User: The target is a PaaI family thioesterase from Gammaproteobacteria.

Target sequence: MVFEQGKTGIGSTEKLFDMFFTHVGTHRDLGLTLQNIEGDIAKIHLPFQSKHADSIENGSLHTTAIATAIDSACGCAVMLHLGKPAAIATVNLRIDYMRKPEPGRGLVIEASCYQYAEDFIYVGAAAYQVNSKIMCCNAVGIFKSDTPGPVLGMEIT

Starting nanobody, numbered sequentially along its chain: EVQLVESGGGVVQPGRSLRLSCAASGFLFFIATMHWVRQAPGKGLEWIGNIRLGDETNYNPSLKSLVTISRDDSTNTLYLQMNSLRAEDTAIYYCAREKKRSPGSSERKFDYWGKGTLVTVSS

Predicted starting complex, target first:
Amino acid sequence: MVFEQGKTGIGSTEKLFDMFFTHVGTHRDLGLTLQNIEGDIAKIHLPFQSKHADSIENGSLHTTAIATAIDSACGCAVMLHLGKPAAIATVNLRIDYMRKPEPGRGLVIEASCYQYAEDFIYVGAAAYQVNSKIMCCNAVGIFKSDTPGPVLGMEIT
Amino acid sequence: EVQLVESGGGVVQPGRSLRLSCAASGFLFFIATMHWVRQAPGKGLEWIGNIRLGDETNYNPSLKSLVTISRDDSTNTLYLQMNSLRAEDTAIYYCAREKKRSPGSSERKFDYWGKGTLVTVSS
């Protein structure tokens, strides 16, 4: 951040997303990090790790790791839309696996909300190979805000 | 930054067909509702139609039999196919992205537009 510290909402939003990725064990195990926020798009990095590959040698990210990262990125897009941390539940998530990532290649997941109905939030996401425009996956999902349960992986009273 | 760039316009004879393209960037294209709008010389804006997530299309009833809207999500490109062109189809053709709606609004609101591409239908 070159220009200003403490802009309303900017620094705290990024810190909240960082806390989200460090306090939820599954997200931490995947190494998920916020790469960037561009308008209403949350950009989440899923690094390649051999433990999440579909084979020991020359493997690609496994679809289970990709699905978990997409679900997490959609949650971030919901919180970006809400402007606050919230207990969010996945109602459904449909993923089209169109192209296998190249071996050893991480992904950037871009997620954004596109429709709202009461406390249901419709989110889309696309997963791209790092350093390329190659789209590996598309996803759409429905998320419910204001649900019982922890916020950012923690109980908040 | 959101960008929309139309192409494919030009001079065409009556009765011919023409396909316009709109290249999109800076947003998740496949979830957006995209529109085609035209403006004939000295006239107001005329809505042609839209395409929504899942490729659902809706058309201006007066143009429904003459146009087809499609898109290719792998190339982030919106298309307008126009058939049996007439002199009254001479216009600047724009692609536009639908703004996310406020609850309860029925108005079509567009937050980004292309610069347009001119189609001239001349004998």

Model: Every structure and outcome here is computed, and none is confirmed by experiment.

User: What do Lys100Pro and Arg101Gln do in the binder's CDR3?

Model: They are predicted to be neutral, so the starting design remains the reference. Lys100 forms a salt bridge with target Asp40 and a hydrogen bond to the backbone of target Cys113, whereas proline rests against target Tyr114. Gln101 only grazes the target, but binder Pro103 now meets target Gln115 and Ala117. New packing may offset the lost polar bonds.

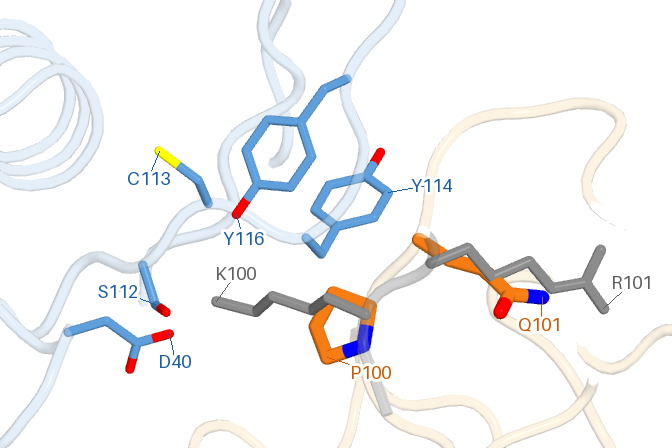
Lys100Pro and Arg101Gln, with old side chains gray, new ones orange, and target residues including Asp40, Cys113 and Tyr114 blue. The close-ups each come from a single predicted structure, whose polar contacts are dashed; the discussion ignores those that don't recur across predictions.

User: What about Phe30Ser and Ile31Val in CDR1?

Model: Predicted binding is reduced, and the reference stays. Phe30 covers target strand residues Gly124, Ala125, Asn138, Ala139 and Val140, while Ile31 lies against target Ser112, Tyr114 and Gly124. The variant cannot be placed reliably, but smaller side chains plausibly leave this largely nonpolar patch underfilled.

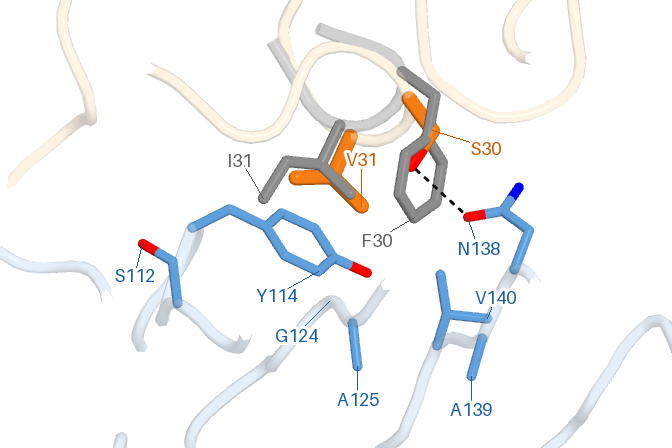
Phe30Ser and Ile31Val, with target Tyr114, Gly124, Ala125 and Val140.

User: And Ile31Tyr with Leu53Ile?

Model: This pair is predicted to be strongly deleterious and is dropped. In the reference, Leu53 of CDR2 touches target Val140 and shares target Tyr114 with Ile31. A bulky ring or a shifted branch point could spoil that fit, though the variant's pose is too uncertain to tell.

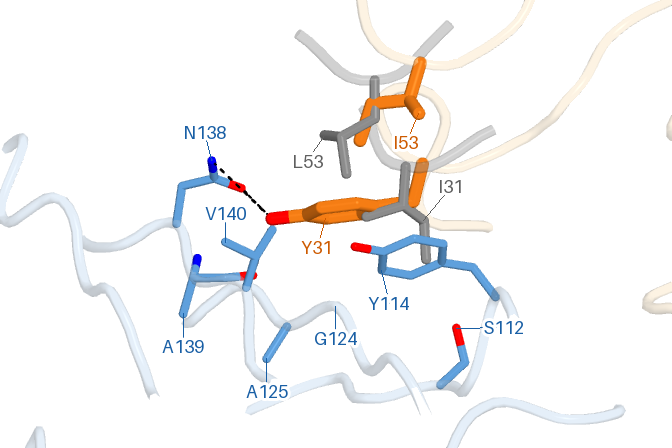
Ile31Tyr and Leu53Ile, with target Ser112, Tyr114, Gly124 and Val140.

User: How does Lys100Pro fare alongside Asn58Asp?

Model: Predicted binding is unchanged, and so is the reference. Position 58 in CDR2 makes no lasting contact in either form. Proline again trades the bonds to target Asp40 and Cys113 for contact with target Tyr114, suggesting that lysine's polar interactions are replaceable.

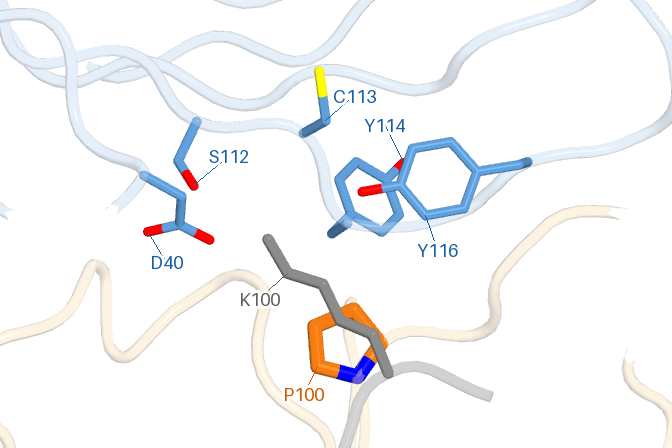
Lys100Pro, with target Asp40, Cys113 and Tyr114.

User: What happens with Leu28Arg and Phe30Tyr?

Model: Predicted binding is greatly reduced, so neither is kept. In the reference, both CDR1 residues lie over target Gly124, whose lack of a side chain lets hydrophobic groups approach the strand. Burying a charge or a hydroxyl there may be costly, but there is no dependable pose to show it.

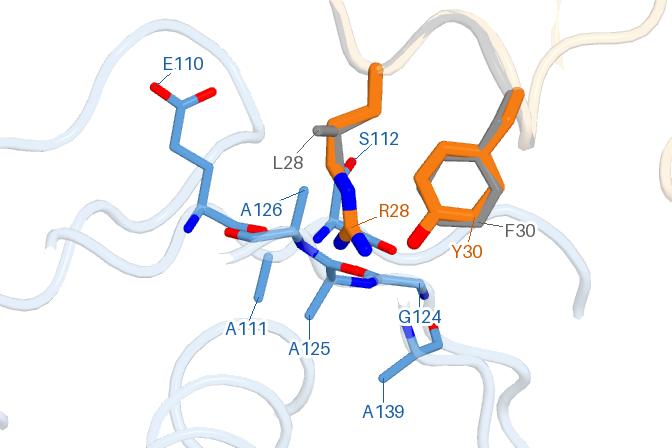
Phe30Tyr and Leu28Arg laid onto the earlier design's pose, with target Glu110, Gly124, Ala125 and Ala139.

User: What of Leu28Val, Ile31Met and Lys100Val together?

Model: The prediction is strongly deleterious, and the reference holds. The edits alter CDR1 residues that touch target Ser112, Tyr114 and Gly124, and remove the charge paired with target Asp40. With the new arrangement unresolved, no single edit can be blamed.

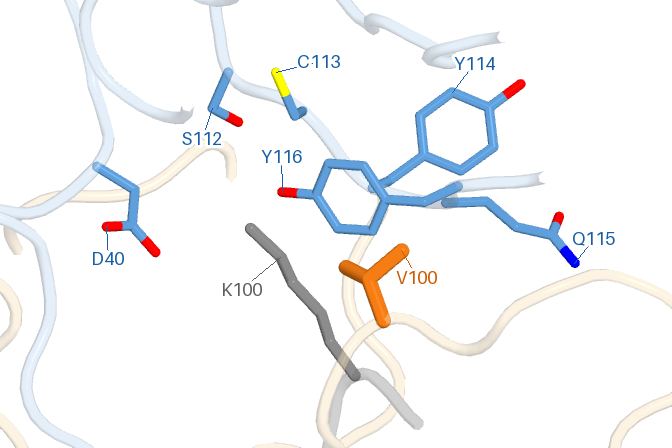
Lys100Val, with target Asp40, Cys113, Tyr114 and Tyr116.

User: What do Arg101Gln, Ser102Arg and Pro103Val do?

Model: Predicted binding is improved, and this becomes the reference. None of the old CDR3 residues holds a steady contact. Now Gln101 brushes the target, Arg102 leans on target Tyr116, and Val103 nestles against target Gln115, Ala117 and Tyr122. Val103 also forms a backbone hydrogen bond with Tyr116; unlike proline, valine has an amide hydrogen, which may help it pair with a strand. Binder Lys100 exchanges its bonds to target Asp40 and Cys113 for a hydrogen bond to target His81. The credit belongs to the edits as a group.

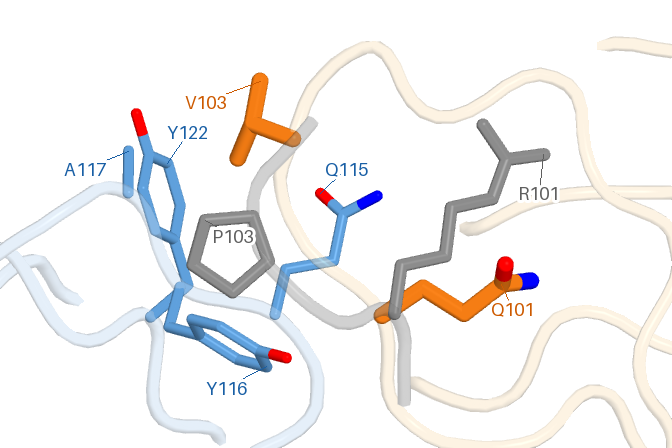
Pro103Val and Arg101Gln, the old binder laid onto the new pose, with target Gln115, Tyr116, Ala117 and Tyr122.

User: How about Leu28Ile, Lys99Ala and Lys100Arg?

Model: This step is predicted to be neutral and is not carried forward. Leu28 now sits against target Glu110 and Ala111, and isoleucine adds target Ser112. Position 99 stays out of contact. Arg100 gives up target His81 for a salt bridge with target Asp40, apparently an even exchange.

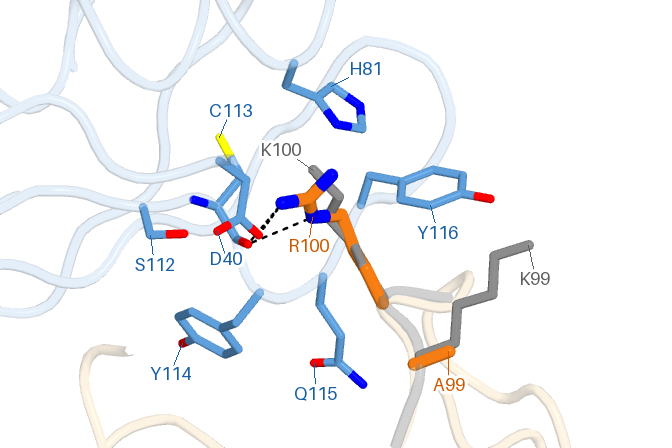
Lys100Arg and Lys99Ala, with target Asp40, His81, Tyr114 and Tyr116.

User: And Thr33Ala with Lys100Val?

Model: The pair is predicted to be beneficial and joins the reference. Val100 loses lysine's contacts with target His81 and Cys113 but keeps those with Tyr114 and Tyr116, whose rings plausibly suit a compact nonpolar neighbor. Binder Arg97 picks up a salt bridge with target Asp40, Leu28 gains target Ala125, and Leu53 leaves target Val140. Position 33 in CDR1 has no steady contact either way, yet could contribute through loop shape.

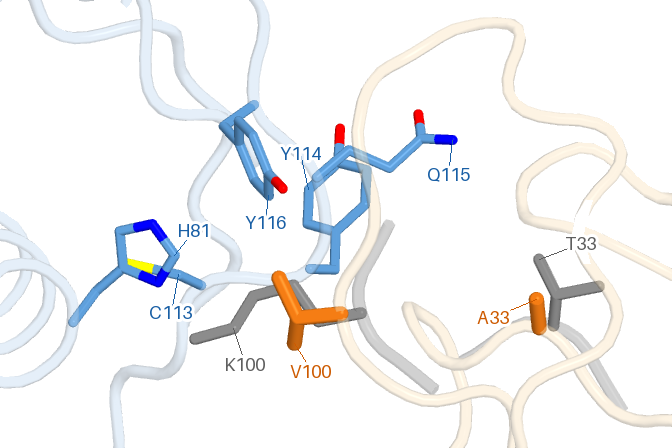
Lys100Val and Thr33Ala, with target His81, Cys113, Tyr114 and Tyr116.

User: What comes of Ser105Asp and Ser106Thr?

Model: They reduce predicted binding, so both serines stay. Neither CDR3 position engages the target before or after, and the contacts do not explain the loss.

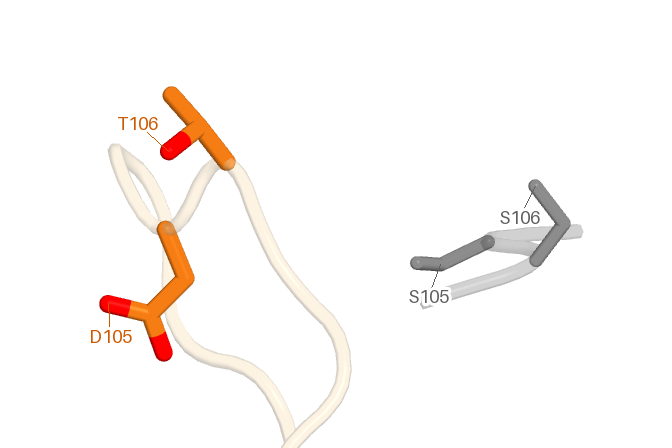
Ser105Asp and Ser106Thr, the old binder laid onto the new pose, with no target residue near enough to draw.

User: What about Arg52Lys and Asn58Asp in CDR2?

Model: Predicted binding is unchanged, and the reference stands. Lysine loses Arg52's glancing contact with target Gln115, position 58 remains unengaged, and binder Leu53 regains target Val140. Both edited positions appear peripheral.

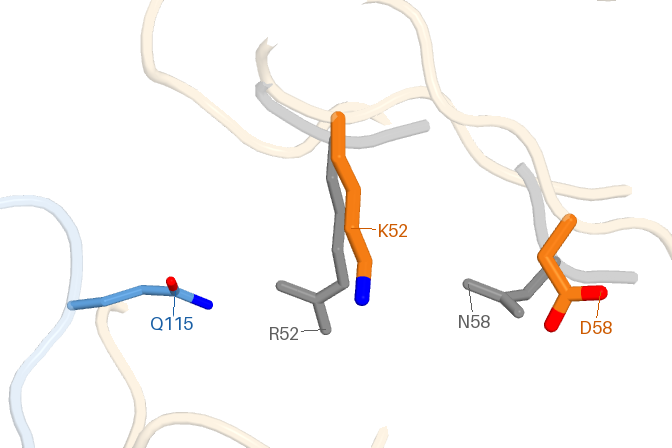
Arg52Lys and Asn58Asp, with target Gln115.

User: And Glu56Thr with Ser105Asp?

Model: These are predicted to be deleterious and are set aside. Neither position, in CDR2 and CDR3 respectively, holds on to the target in either form, and binder Leu53 even regains target Val140, so the contacts offer no explanation. Ser105Asp is now common to two losses, which makes it a suspect, although it has not been isolated.

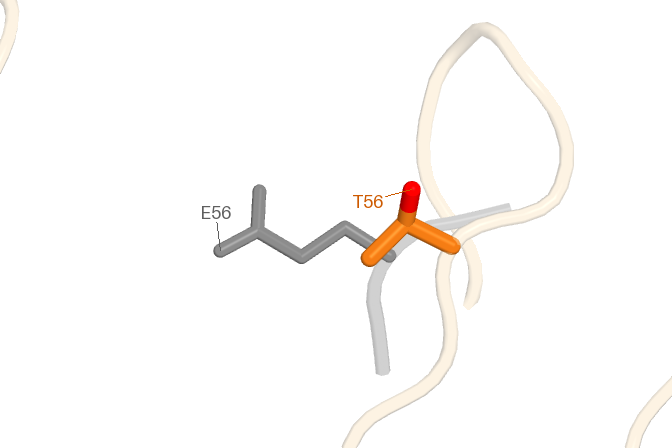
Glu56Thr, with no target residue close enough to show.

User: How do Gly26Tyr, Phe30Trp and Asp111Thr fare?

Model: Predicted binding falls sharply, and none is adopted. Tyr26 in CDR1 skims target Ile41, as glycine does, and also target Glu38, while binder position 111 makes no contact. Trp30 keeps target Asn138 but exchanges Ala125 for Val140, and binder Leu28 loses target Ala125 too. The larger ring may unseat CDR1 from that spot.

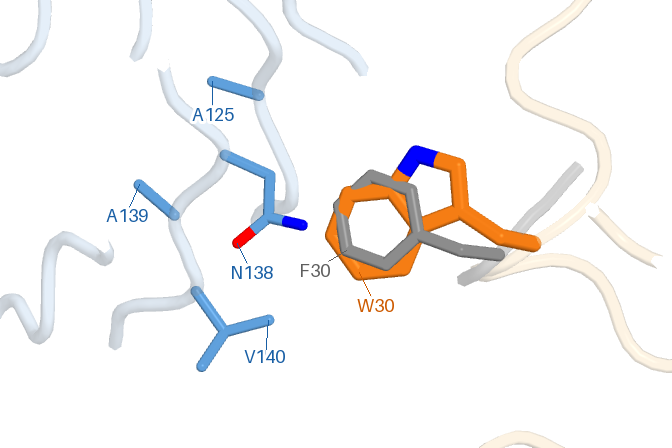
Phe30Trp, with target Ala125, Asn138, Ala139 and Val140.

User: What do Leu28Ile, Gln101Leu and Val103Glu do?

Model: They are predicted to be strongly deleterious, leaving the reference as it is. There, Gln101 and Val103 both form backbone hydrogen bonds with target Tyr116, and both bonds vanish. Glu103 keeps target Ala117 but loses Gln115 and Tyr122; it bonds to the backbone of target Glu118, where the like charges probably repel. Binder Arg102 lets go of target Tyr116, and Arg97 of target Asp40. Ile28 swaps target Ala125 for Ser112, but it also appears in a neutral step, so the CDR3 edits seem the likelier cause.

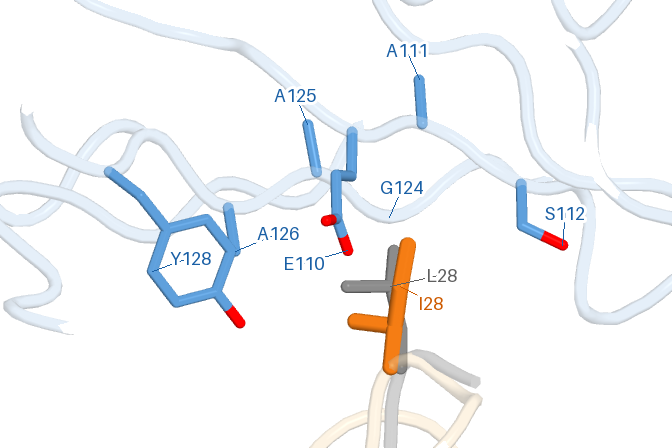
Leu28Ile, with target Glu110, Ala111, Ser112 and Ala125.

User: What if Leu28Ile comes with Val100Asn and Gln101Gly?

Model: Predicted binding is again greatly reduced, and the edits are discarded. Asn100 keeps target Tyr114 and bonds to the backbone of target Cys113, but loses valine's contact with target Tyr116. Gly101 preserves its backbone bond, though glycine may loosen the loop. Ile28 shifts as before, binder Ile31 loses target Ser112, and the Arg97 salt bridge breaks. New contacts from Phe30 and Leu53 to target Val140 evidently do not compensate.

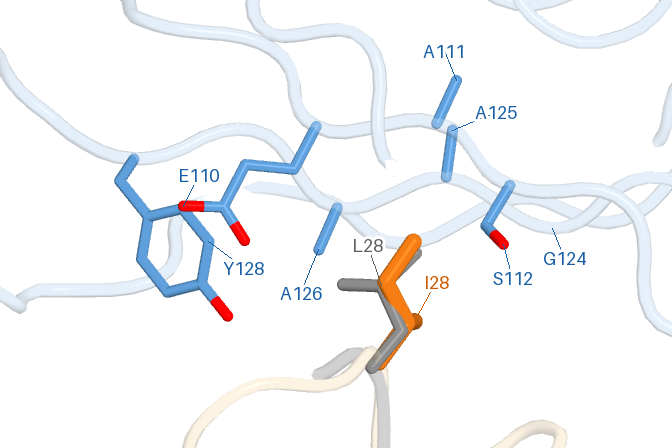
Leu28Ile, with target residues including Glu110, Ser112, Ala125 and Tyr128.

User: How about Arg52Lys, Asp55Gly and Glu56Thr?

Model: The predicted effect is neutral, so the reference is retained. Only Arg52's faint touch on target Gln115 disappears, and the other two positions remain out of contact. That Glu56Thr is tolerated here adds to the suspicion about Ser105Asp.

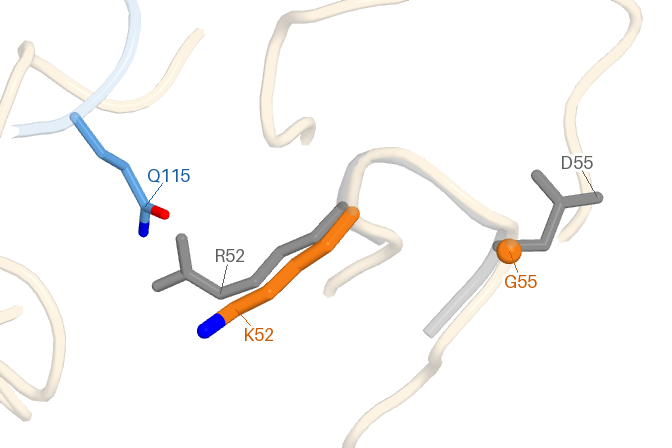
Arg52Lys and Asp55Gly, with target Gln115.

User: And Arg97Asn with Val103Ile?

Model: Predicted binding is reduced, and neither CDR3 edit is kept. Asn97 lacks arginine's charge and reach, and the salt bridge to target Asp40 is lost. Ile103 retains valine's contacts and backbone bond while adding packing against target Tyr116. The missing bridge is therefore the more plausible cause, though the edits are not separated.

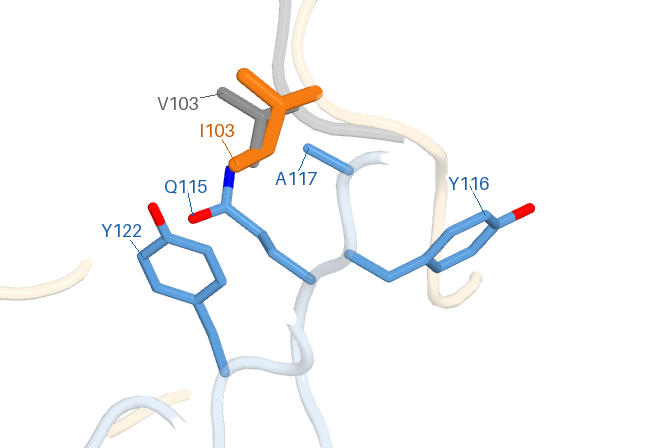
Val103Ile, with target Gln115, Tyr116, Ala117 and Tyr122.

User: Which design is best overall?

Model: It is the reference carrying Thr33Ala, Lys100Val, Arg101Gln, Ser102Arg and Pro103Val. Its predicted binding is greatly improved over the start, and its interface is modelled with moderate confidence.

Final sequence: EVQLVESGGGVVQPGRSLRLSCAASGFLFFIAAMHWVRQAPGKGLEWIGNIRLGDETNYNPSLKSLVTISRDDSTNTLYLQMNSLRAEDTAIYYCAREKVQRVGSSERKFDYWGKGTLVTVSS

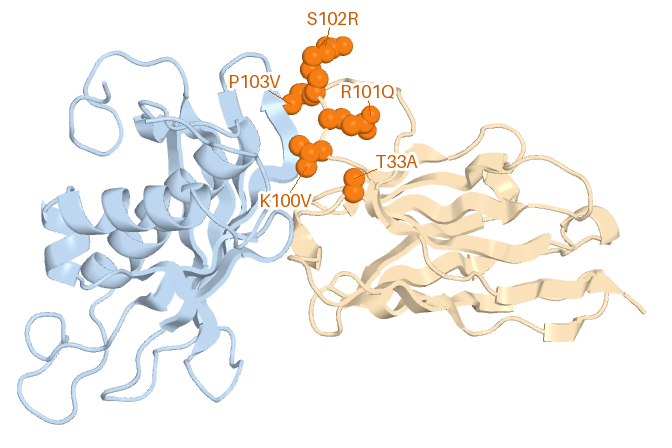
The whole final complex, with the target pale blue, the binder pale orange, and side chains that differ from the start as orange spheres.

User: What does this target want from a binder?

Model: The predictions favor well-fitted hydrophobic side chains across the target's strands. Binder Leu28 lies on target Glu110, Ala111 and Ala125, Phe30 on target Ala125 and Asn138, Ile31 on target Ser112, Tyr114 and Gly124, and Leu53 on target Tyr114.

In CDR3, they favor a positive Arg97 opposite target Asp40, a compact nonpolar Val100 against target Tyr114 and Tyr116, and the long side chain of Arg102 along that same Tyr116. Binder positions 101 and 103 pair with its backbone, and Val103 supplies a small hydrophobic group against target Gln115, Ala117 and Tyr122. Binder positions 52, 55, 56 and 58 appear tolerant.

Because the edits come in groups, what to avoid is inferred. The predictions disfavor combinations that replace Phe30 or Ile31, put a charge at 28, bring asparagine to 100 with glycine at 101, place an acid at 103 or 105, or break the salt bridge between binder Arg97 and target Asp40.